Biochemist: What stands out at this site is a loop glutamate on the target, met by a lysine from the antibody's heavy chain. The target is a DUF4926 domain-containing protein from Candidatus Omnitrophota, and the binder is an antibody Fv. Here are both, numbered sequentially along each chain.

Target sequence: MSRNVILNIGDTIKYSGECTGIIEKIRIISTGNYIEQYEYNGNGEDIVLTLRNDHGITNLWLKDTSISKIF

Starting antibody, heavy and light chains: VH: QVHLVQSGSELKKPGASVKVSCKASGYTFTNYNMKWVRQAPGQGLEWMGWIYPLSGNPAYAQGFTGRFVFSLDTSVDTAFLEISSLKTEDTGIYYCATTPYDADDDDDFDPHALRVWGRGTLVTVSS VL: QSVLTQPPSASGTPGQSVNISCSGSSSNLGRNDVYWYQQLPGTAPKLLIYRNNKRLSGVPDRFSGSKSDTSASLAISGLRSEDEADYYCATFDYSLNATLFGGGTKLTVL

Predicted starting complex, target first:
Amino acid sequence: MSRNVILNIGDTIKYSGECTGIIEKIRIISTGNYIEQYEYNGNGEDIVLTLRNDHGITNLWLKDTSISKIF
Amino acid sequence: QVHLVQSGSELKKPGASVKVSCKASGYTFTNYNMKWVRQAPGQGLEWMGWIYPLSGNPAYAQGFTGRFVFSLDTSVDTAFLEISSLKTEDTGIYYCATTPYDADDDDDFDPHALRVWGRGTLVTVSS
Amino acid sequence: QSVLTQPPSASGTPGQSVNISCSGSSSNLGRNDVYWYQQLPGTAPKLLIYRNNKRLSGVPDRFSGSKSDTSASLAISGLRSEDEADYYCATFDYSLNATLFGGGTKLTVL
Repeated sequence: MSRNVILNIGDTIKYSGECTGIIEKIRIISTGNYIEQYEYNGNGEDIVLTLRNDHGITNLWLKDTSISKIF
Repeated sequence: QVHLVQSGSELKKPGASVKVSCKASGYTFTNYNMKWVRQAPGQGLEWMGWIYPLSGNPAYAQGFTGRFVFSLDTSVDTAFLEISSLKTEDTGIYYCATTPYDADDDDDFDPHALRVWGRGTLVTVSS
Repeated sequence: QSVLTQPPSASGTPGQSVNISCSGSSSNLGRNDVYWYQQLPGTAPKLLIYRNNKRLSGVPDRFSGSKSDTSASLAISGLRSEDEADYYCATFDYSLNATLFGGGTKLTVL
């Protein structure tokens, strides 16, 4: 598998080209629950990230967007 | 119900090591970070950091990047704090805490609101 | 070292109201929510208030929180002897990826 990325509350990610944000919440769509860590293996159909950035809060459905972590 | 059960008090000499356990129950252990907080005698609360249960990676607060090691065993839903080369100033109560969420809860999710605490483990380091 | 400043002590008589202040800076309380914890003697801390003013389920409504700019306040009305405890404010600093605790306030009920 080319990429297993563990997403944590507090991680900075790059998404939608050059946008960046800090993960504030990770929501499981099917249950409505929140979790603090998620192993992303390219399948984000059931996951919405709440990101904090310079423009405020953005919700990102992982189905629709490529992401990568910034260290 | 969500519970965190911590191991019992420890009396140690300087230079020894100690390993405190924190067994979780009532929630999916790998979904929520385990946080550690220290309280020296007569002092306030001090943030030590947390551990990410899926990766096993710790995130230590400044000042806790040396002799302090967070670890866990997900097969028994238990987090550990190990302190090596103990000093008398390590004396204090060590708490584990977490904030699991259930969609049926009346409260809103907030990962920084420490809802559930262990009773604390007293570690005494004395000559 | 505490970045959030609380008075070291506070007191009141049963039935009265008391406020416990928490002072921070533009870099912490000015941009982040405040949390309040109660620590009864010999016990673990207990969350009372999260996100500035939301009471955790089971916390009596005589406890209330507020935040304005870089300062926050915990108000306790109808003070009772069982409220005698240490009270800590806290906030999460996203740049440090860490919780910052206040130094604590010992509340005495006379």

Structural biologist: That glutamate is the target's E36. In the starting model, heavy K35 forms a salt bridge with it, while the backbones of heavy N31 and N33 hydrogen-bond to it. Around it lie a polar neighbour, Q37, the greasy I6, I9 and I35, and, nearer the light chain, the charged E24 and R52. Both the structures and the outcomes here come from computation; no binding was measured.

Biochemist: Start with heavy Y52G, in CDR-H2. It replaces a large aromatic side chain with none at all.

Structural biologist: This design is predicted to bind better than the start, so it becomes the baseline. Y52 lay against the target's N8 and Q37, and its side chain hydrogen-bonded to the backbone of I9. G52 keeps only light contact with N8 and Q37. Nearby, heavy N31 gains a backbone hydrogen bond with Q37, and heavy L54 reaches I6. My inference is that bulk at 52 costs more than its contacts return.

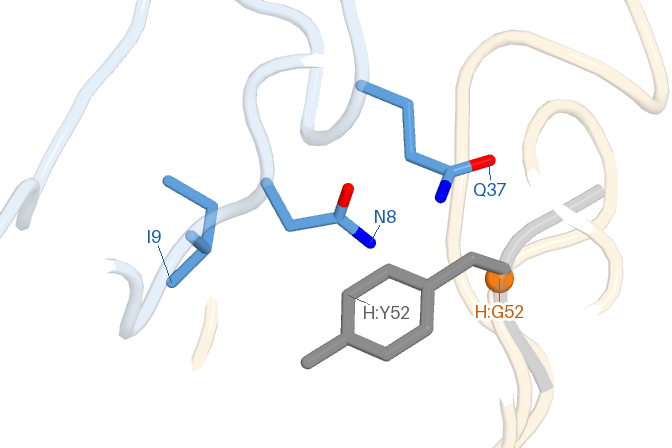
Heavy Y52G with target residues N8, I9 and Q37; the old side chain is gray, the new one orange and the target's residues blue. These views use one predicted model apiece and draw its polar contacts as dashes; a bond that most other predictions lack is treated as absent in the text.

Biochemist: Next, three substitutions together: heavy L54V/light N28L/light N32E. The first trims a hydrophobic side chain in CDR-H2. The others, in CDR-L1, make one residue greasy and another acidic.

Structural biologist: Predicted affinity increases by a large margin, and all three carry forward. V54 keeps L54's backbone hydrogen bond to Q37 and its contact there, but gives up I6, Y38 and E39. Light L28, like N28, has no lasting target contact. Light E32 gains a salt bridge with the target's R52, as opposite charges allow. That is the clearest new contact, but the three arrived together, so none can claim the gain.

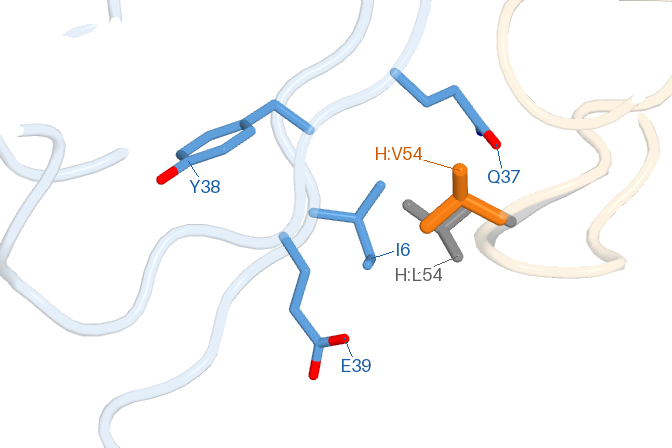
Heavy L54V with target residues I6, Q37, Y38 and E39.

Biochemist: Now back to heavy 52, with G52S. Serine is small and polar. Does it suit the site?

Structural biologist: It is expected to be a much weaker binder, and the baseline stays. G52 touched Q37 only lightly. With S52 the model doesn't settle on a pose worth trusting, so there are no contacts to explain the drop.

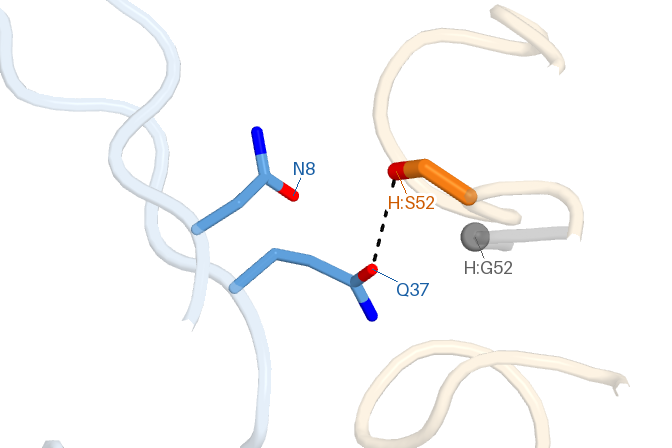
Heavy G52S with target residues N8 and Q37.

Biochemist: Heavy T99S is in CDR-H3. It removes one methyl group and keeps the hydroxyl.

Structural biologist: Predicted affinity hardly moves, so the baseline is unchanged. T99 and S99 both make only slight contact with E36. Heavy Y32 gains a hydrogen bond to the target's N33 and contact with E36, while heavy N33 loses its backbone hydrogen bond to E36. The two side chains are similar in size and polarity, which may be why little changes.

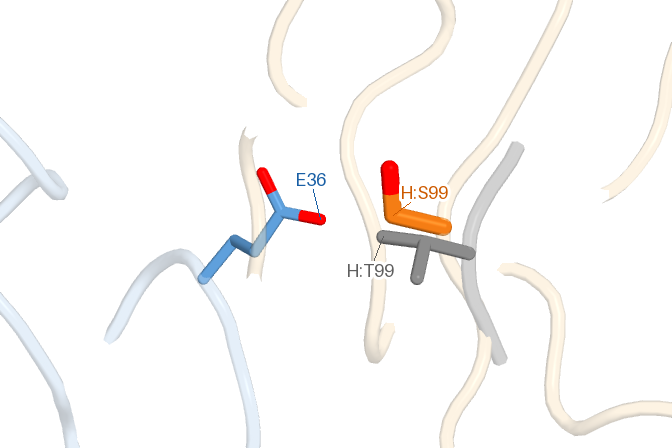
Heavy T99S with target residue E36.

Biochemist: And heavy T99Y, which puts a large aromatic ring at that position?

Structural biologist: This one is expected to hurt, and badly; T99 remains. Y99 loses the faint contact with E36 and finds no lasting one elsewhere, although heavy Y32 now rests against E36. The ring's size may be a poor fit here, but the contacts don't prove it.

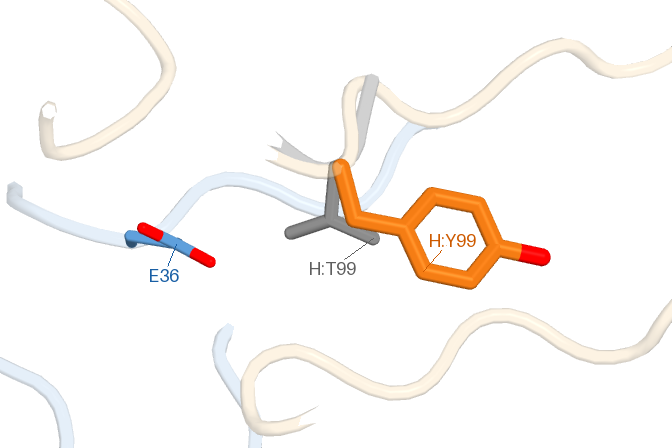
Heavy T99Y with target residue E36.

Biochemist: Heavy P111I is also in CDR-H3. It swaps one hydrophobic residue for another.

Structural biologist: It is predicted to bind far worse, so P111 stays in the baseline. P111 sits against I9 and E36, and so does I111. The contacts give no reason for the loss.

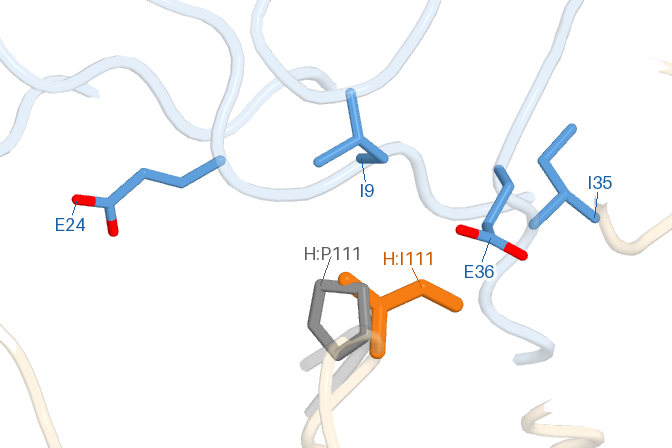
Heavy P111I with target residues I9, E24, I35 and E36.

Biochemist: The next design combines heavy G52Y/heavy S55L/light E32D. An aromatic returns to 52, a greasy residue replaces a polar one at 55, and the light-chain acid gets shorter.

Structural biologist: Predicted affinity decreases sharply, and none of the three is kept. Y52 touches N8, I9 and Q37 and regains its side-chain hydrogen bond to the backbone of I9. L55 keeps S55's contact with I6 and its backbone hydrogen bond to Q37, but not the side-chain one. D32 keeps the salt bridge with R52. Meanwhile heavy P111 loses I9 and E36. The blame can't be divided among the substitutions.

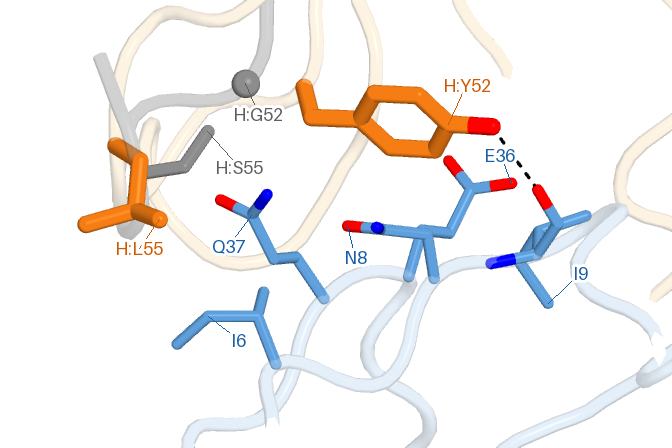
Heavy G52Y/S55L with target residues I6, N8, I9, E36 and Q37.

Biochemist: Another combination: heavy N31H/heavy S55Y/light Y94I. This changes CDR-H1, CDR-H2 and CDR-L3 at once.

Structural biologist: It is expected to be a much weaker binder, so the baseline holds. H31 keeps N31's contact with I35 and its backbone hydrogen bond with E36. Y55 still meets I6, but trades S55's hydrogen bonds to Q37 for one to E39. I94 keeps I22 and R52 but loses Y94's contacts with G10 and E24. Both losses are plausible contributors, but the design can't separate them.

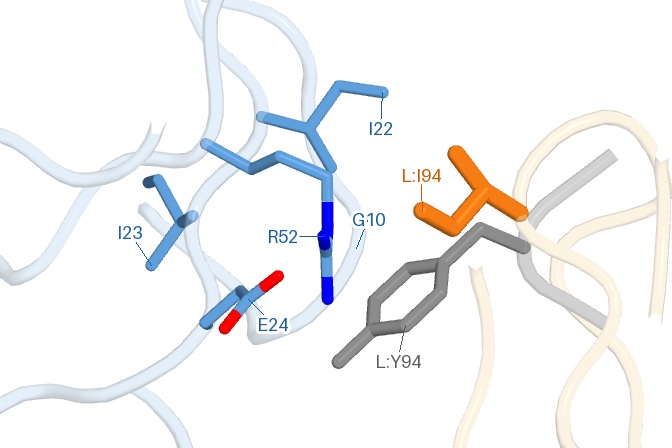
Light Y94I with target residues G10, I22, I23, E24 and R52.

Biochemist: Heavy V54Q puts a longer, polar side chain where the valine sits in CDR-H2.

Structural biologist: It is predicted to bind worse, and V54 is retained. Q54 keeps the backbone hydrogen bond to Q37 and the contact there, and its side chain adds a hydrogen bond to the backbone of E39. More contacts, yet a poorer prediction: perhaps this position prefers a nonpolar side chain.

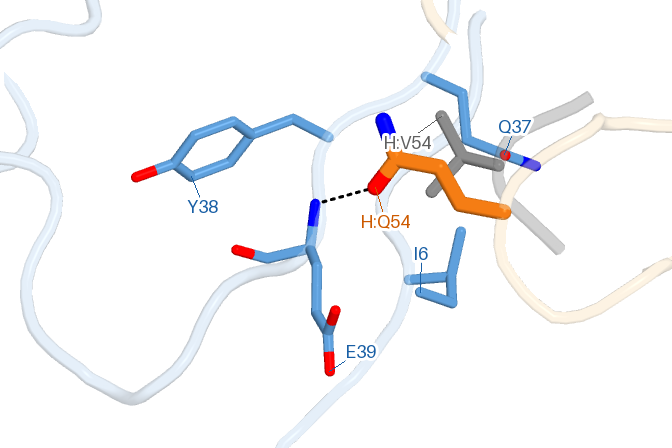
Heavy V54Q with target residues I6, Q37, Y38 and E39.

Biochemist: What about heavy N31Q in CDR-H1? The amide is kept, on a side chain one carbon longer.

Structural biologist: That substitution is expected to hurt, so N31 stays. Q31 still lies against I35 and still shares a backbone hydrogen bond with E36, and heavy Y32 even gains contact with E36. The contacts don't account for the decline.

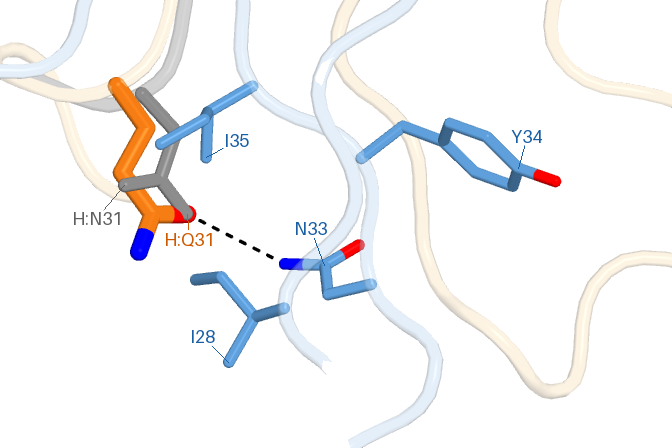
Heavy N31Q with target residues I28, N33, Y34 and I35.

Biochemist: Next door is heavy Y32T. It keeps a hydroxyl but loses the aromatic ring.

Structural biologist: Predicted affinity decreases, and the baseline keeps Y32. The tyrosine lies against the target's Y34, and its side chain hydrogen-bonds to that residue's backbone. T32 loses both and only grazes E36. The likely reason is the missing ring, with its broad surface for Y34.

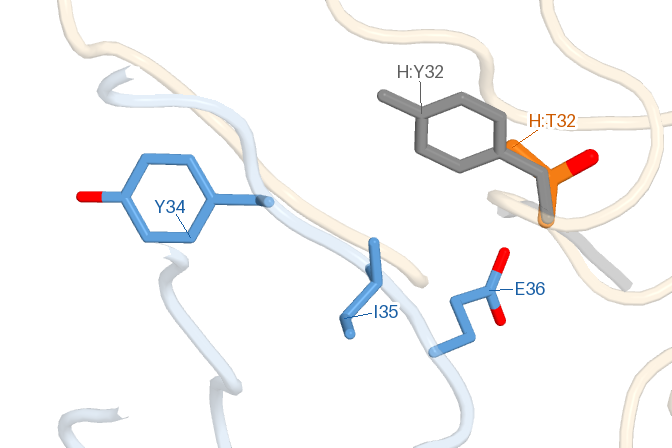
Heavy Y32T with target residues Y34, I35 and E36.

Biochemist: Heavy V54I returns to 54 with a slightly larger hydrophobic side chain.

Structural biologist: There is next to no change in predicted affinity, and V54 remains. I54 keeps both the backbone hydrogen bond to Q37 and the contact with it. Valine and isoleucine are chemically close, which fits the result.

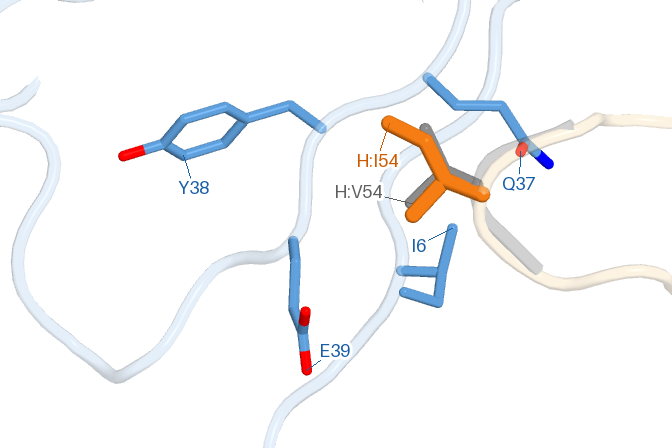
Heavy V54I with target residues I6, Q37, Y38 and E39.

Biochemist: Heavy S55G strips the side chain from 55.

Structural biologist: The design is predicted to bind far worse, so S55 stays. S55 touches I6 and hydrogen-bonds to Q37 through both backbone and side chain. G55 has no hydroxyl to offer, which may matter, but the model gives no dependable pose to check that against.

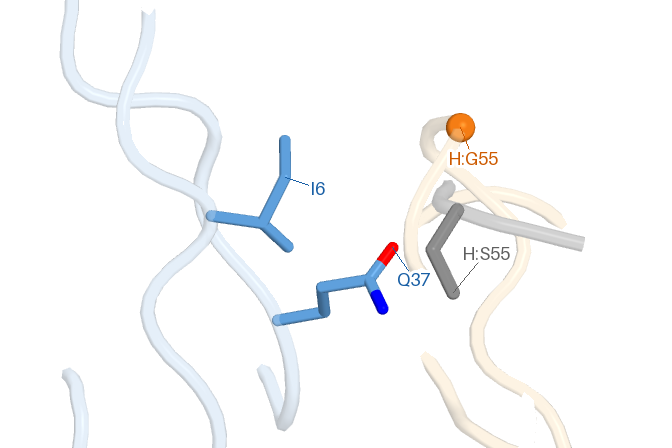
Heavy S55G with target residues I6 and Q37.

Biochemist: Then heavy T99N, which places an amide at that CDR-H3 position.

Structural biologist: It is expected to be a stronger binder, and N99 joins the baseline. Oddly, N99 loses T99's faint contact with E36. Heavy Y32 gains contact with E36, but it did so with Y99 too, and that design fared badly. The contacts leave the gain unexplained.

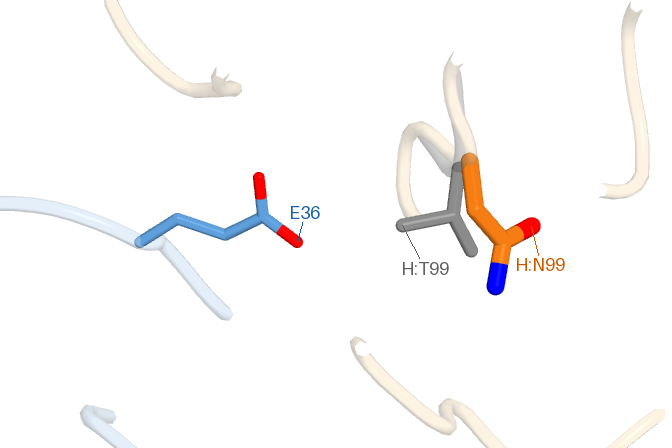
Heavy T99N with target residue E36.

Biochemist: On that new baseline, heavy G52Y appears alone.

Structural biologist: It is predicted to bind worse, so G52 is kept. Y52 again reaches N8 and Q37 and hydrogen-bonds through its side chain to the backbone of I9. Heavy W50 loses N8, and light Y94 exchanges G10 for E24. As before, the tyrosine's bulk may outweigh its added contacts.

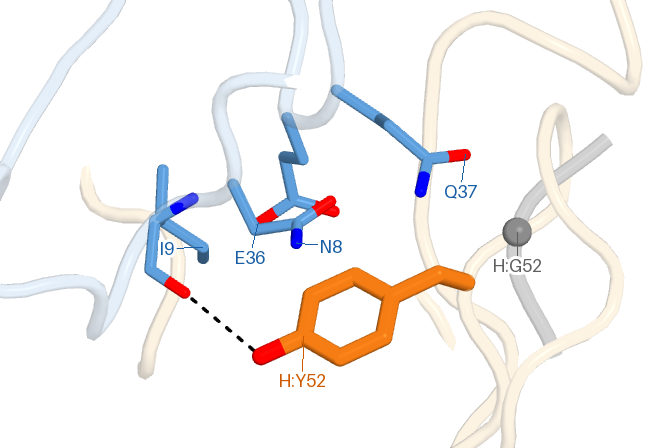
Heavy G52Y with target residues N8, I9, E36 and Q37.

Biochemist: And heavy S55Q, longer but still polar?

Structural biologist: This too is expected to hurt, and S55 stays. Q55 loses both hydrogen bonds to Q37 and only brushes I6 and E39. Heavy V54 gains contact with E39, but that doesn't rescue the prediction. Glutamine's extra length may be what spoils the fit.

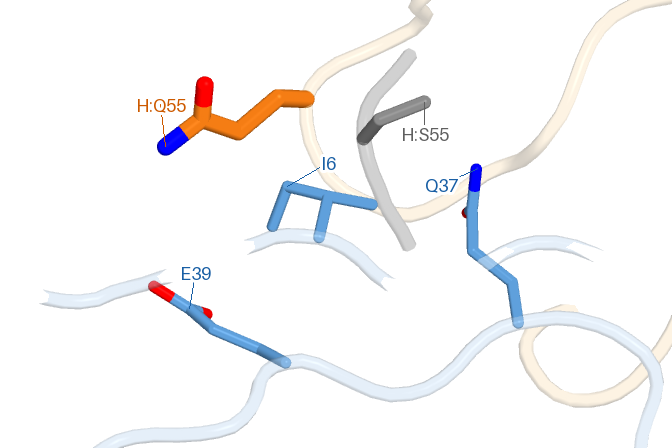
Heavy S55Q with target residues I6, Q37 and E39.

Biochemist: Which design ends up on top?

Structural biologist: The one with heavy Y52G/L54V/T99N and light N28L/N32E. It is predicted to bind far better than the start, with a confidently modelled interface.

Final antibody, heavy and light chains: VH: QVHLVQSGSELKKPGASVKVSCKASGYTFTNYNMKWVRQAPGQGLEWMGWIGPVSGNPAYAQGFTGRFVFSLDTSVDTAFLEISSLKTEDTGIYYCATNPYDADDDDDFDPHALRVWGRGTLVTVSS VL: QSVLTQPPSASGTPGQSVNISCSGSSSLLGREDVYWYQQLPGTAPKLLIYRNNKRLSGVPDRFSGSKSDTSASLAISGLRSEDEADYYCATFDYSLNATLFGGGTKLTVL

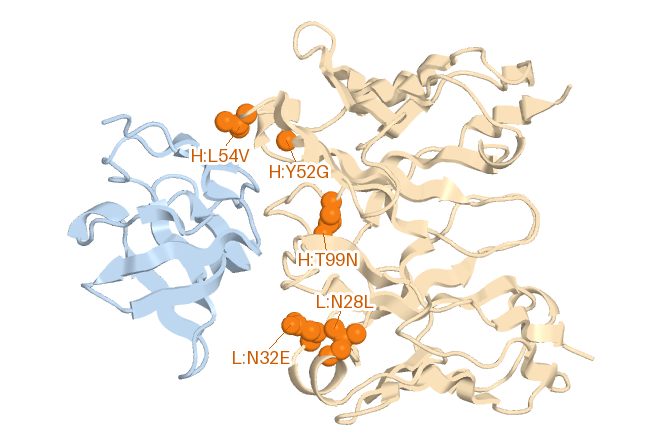
The whole final complex, target pale blue and binder pale orange, with side chains that differ from the start as orange spheres.

Biochemist: So what does this target want from a binder?

Structural biologist: The predictions favor a heavy chain centred on E36 and Q37. For E36, that means a positive charge, supplied by K35, though no design varied it. Position 32 calls for an aromatic that can lie against Y34 and hydrogen-bond to its backbone. Position 55 suits a small hydroxyl side chain that reaches Q37; removing or lengthening it is predicted to cost affinity. Position 54 takes a compact hydrophobic, valine or isoleucine, over glutamine.

Other preferences are clear in outcome but not in cause: glycine at 52, asparagine at 31 and 99, and proline at 111. Avoid serine or tyrosine at 52 and a large ring at 99. On the light chain, an acid at 32 can pair with R52, and Y94 touches G10, I22 and R52, but both were changed only alongside other substitutions, so their own value remains open. The broader lesson is that an added contact isn't always a gain: Y52 and Q54 both make more of them, and both are predicted to bind worse.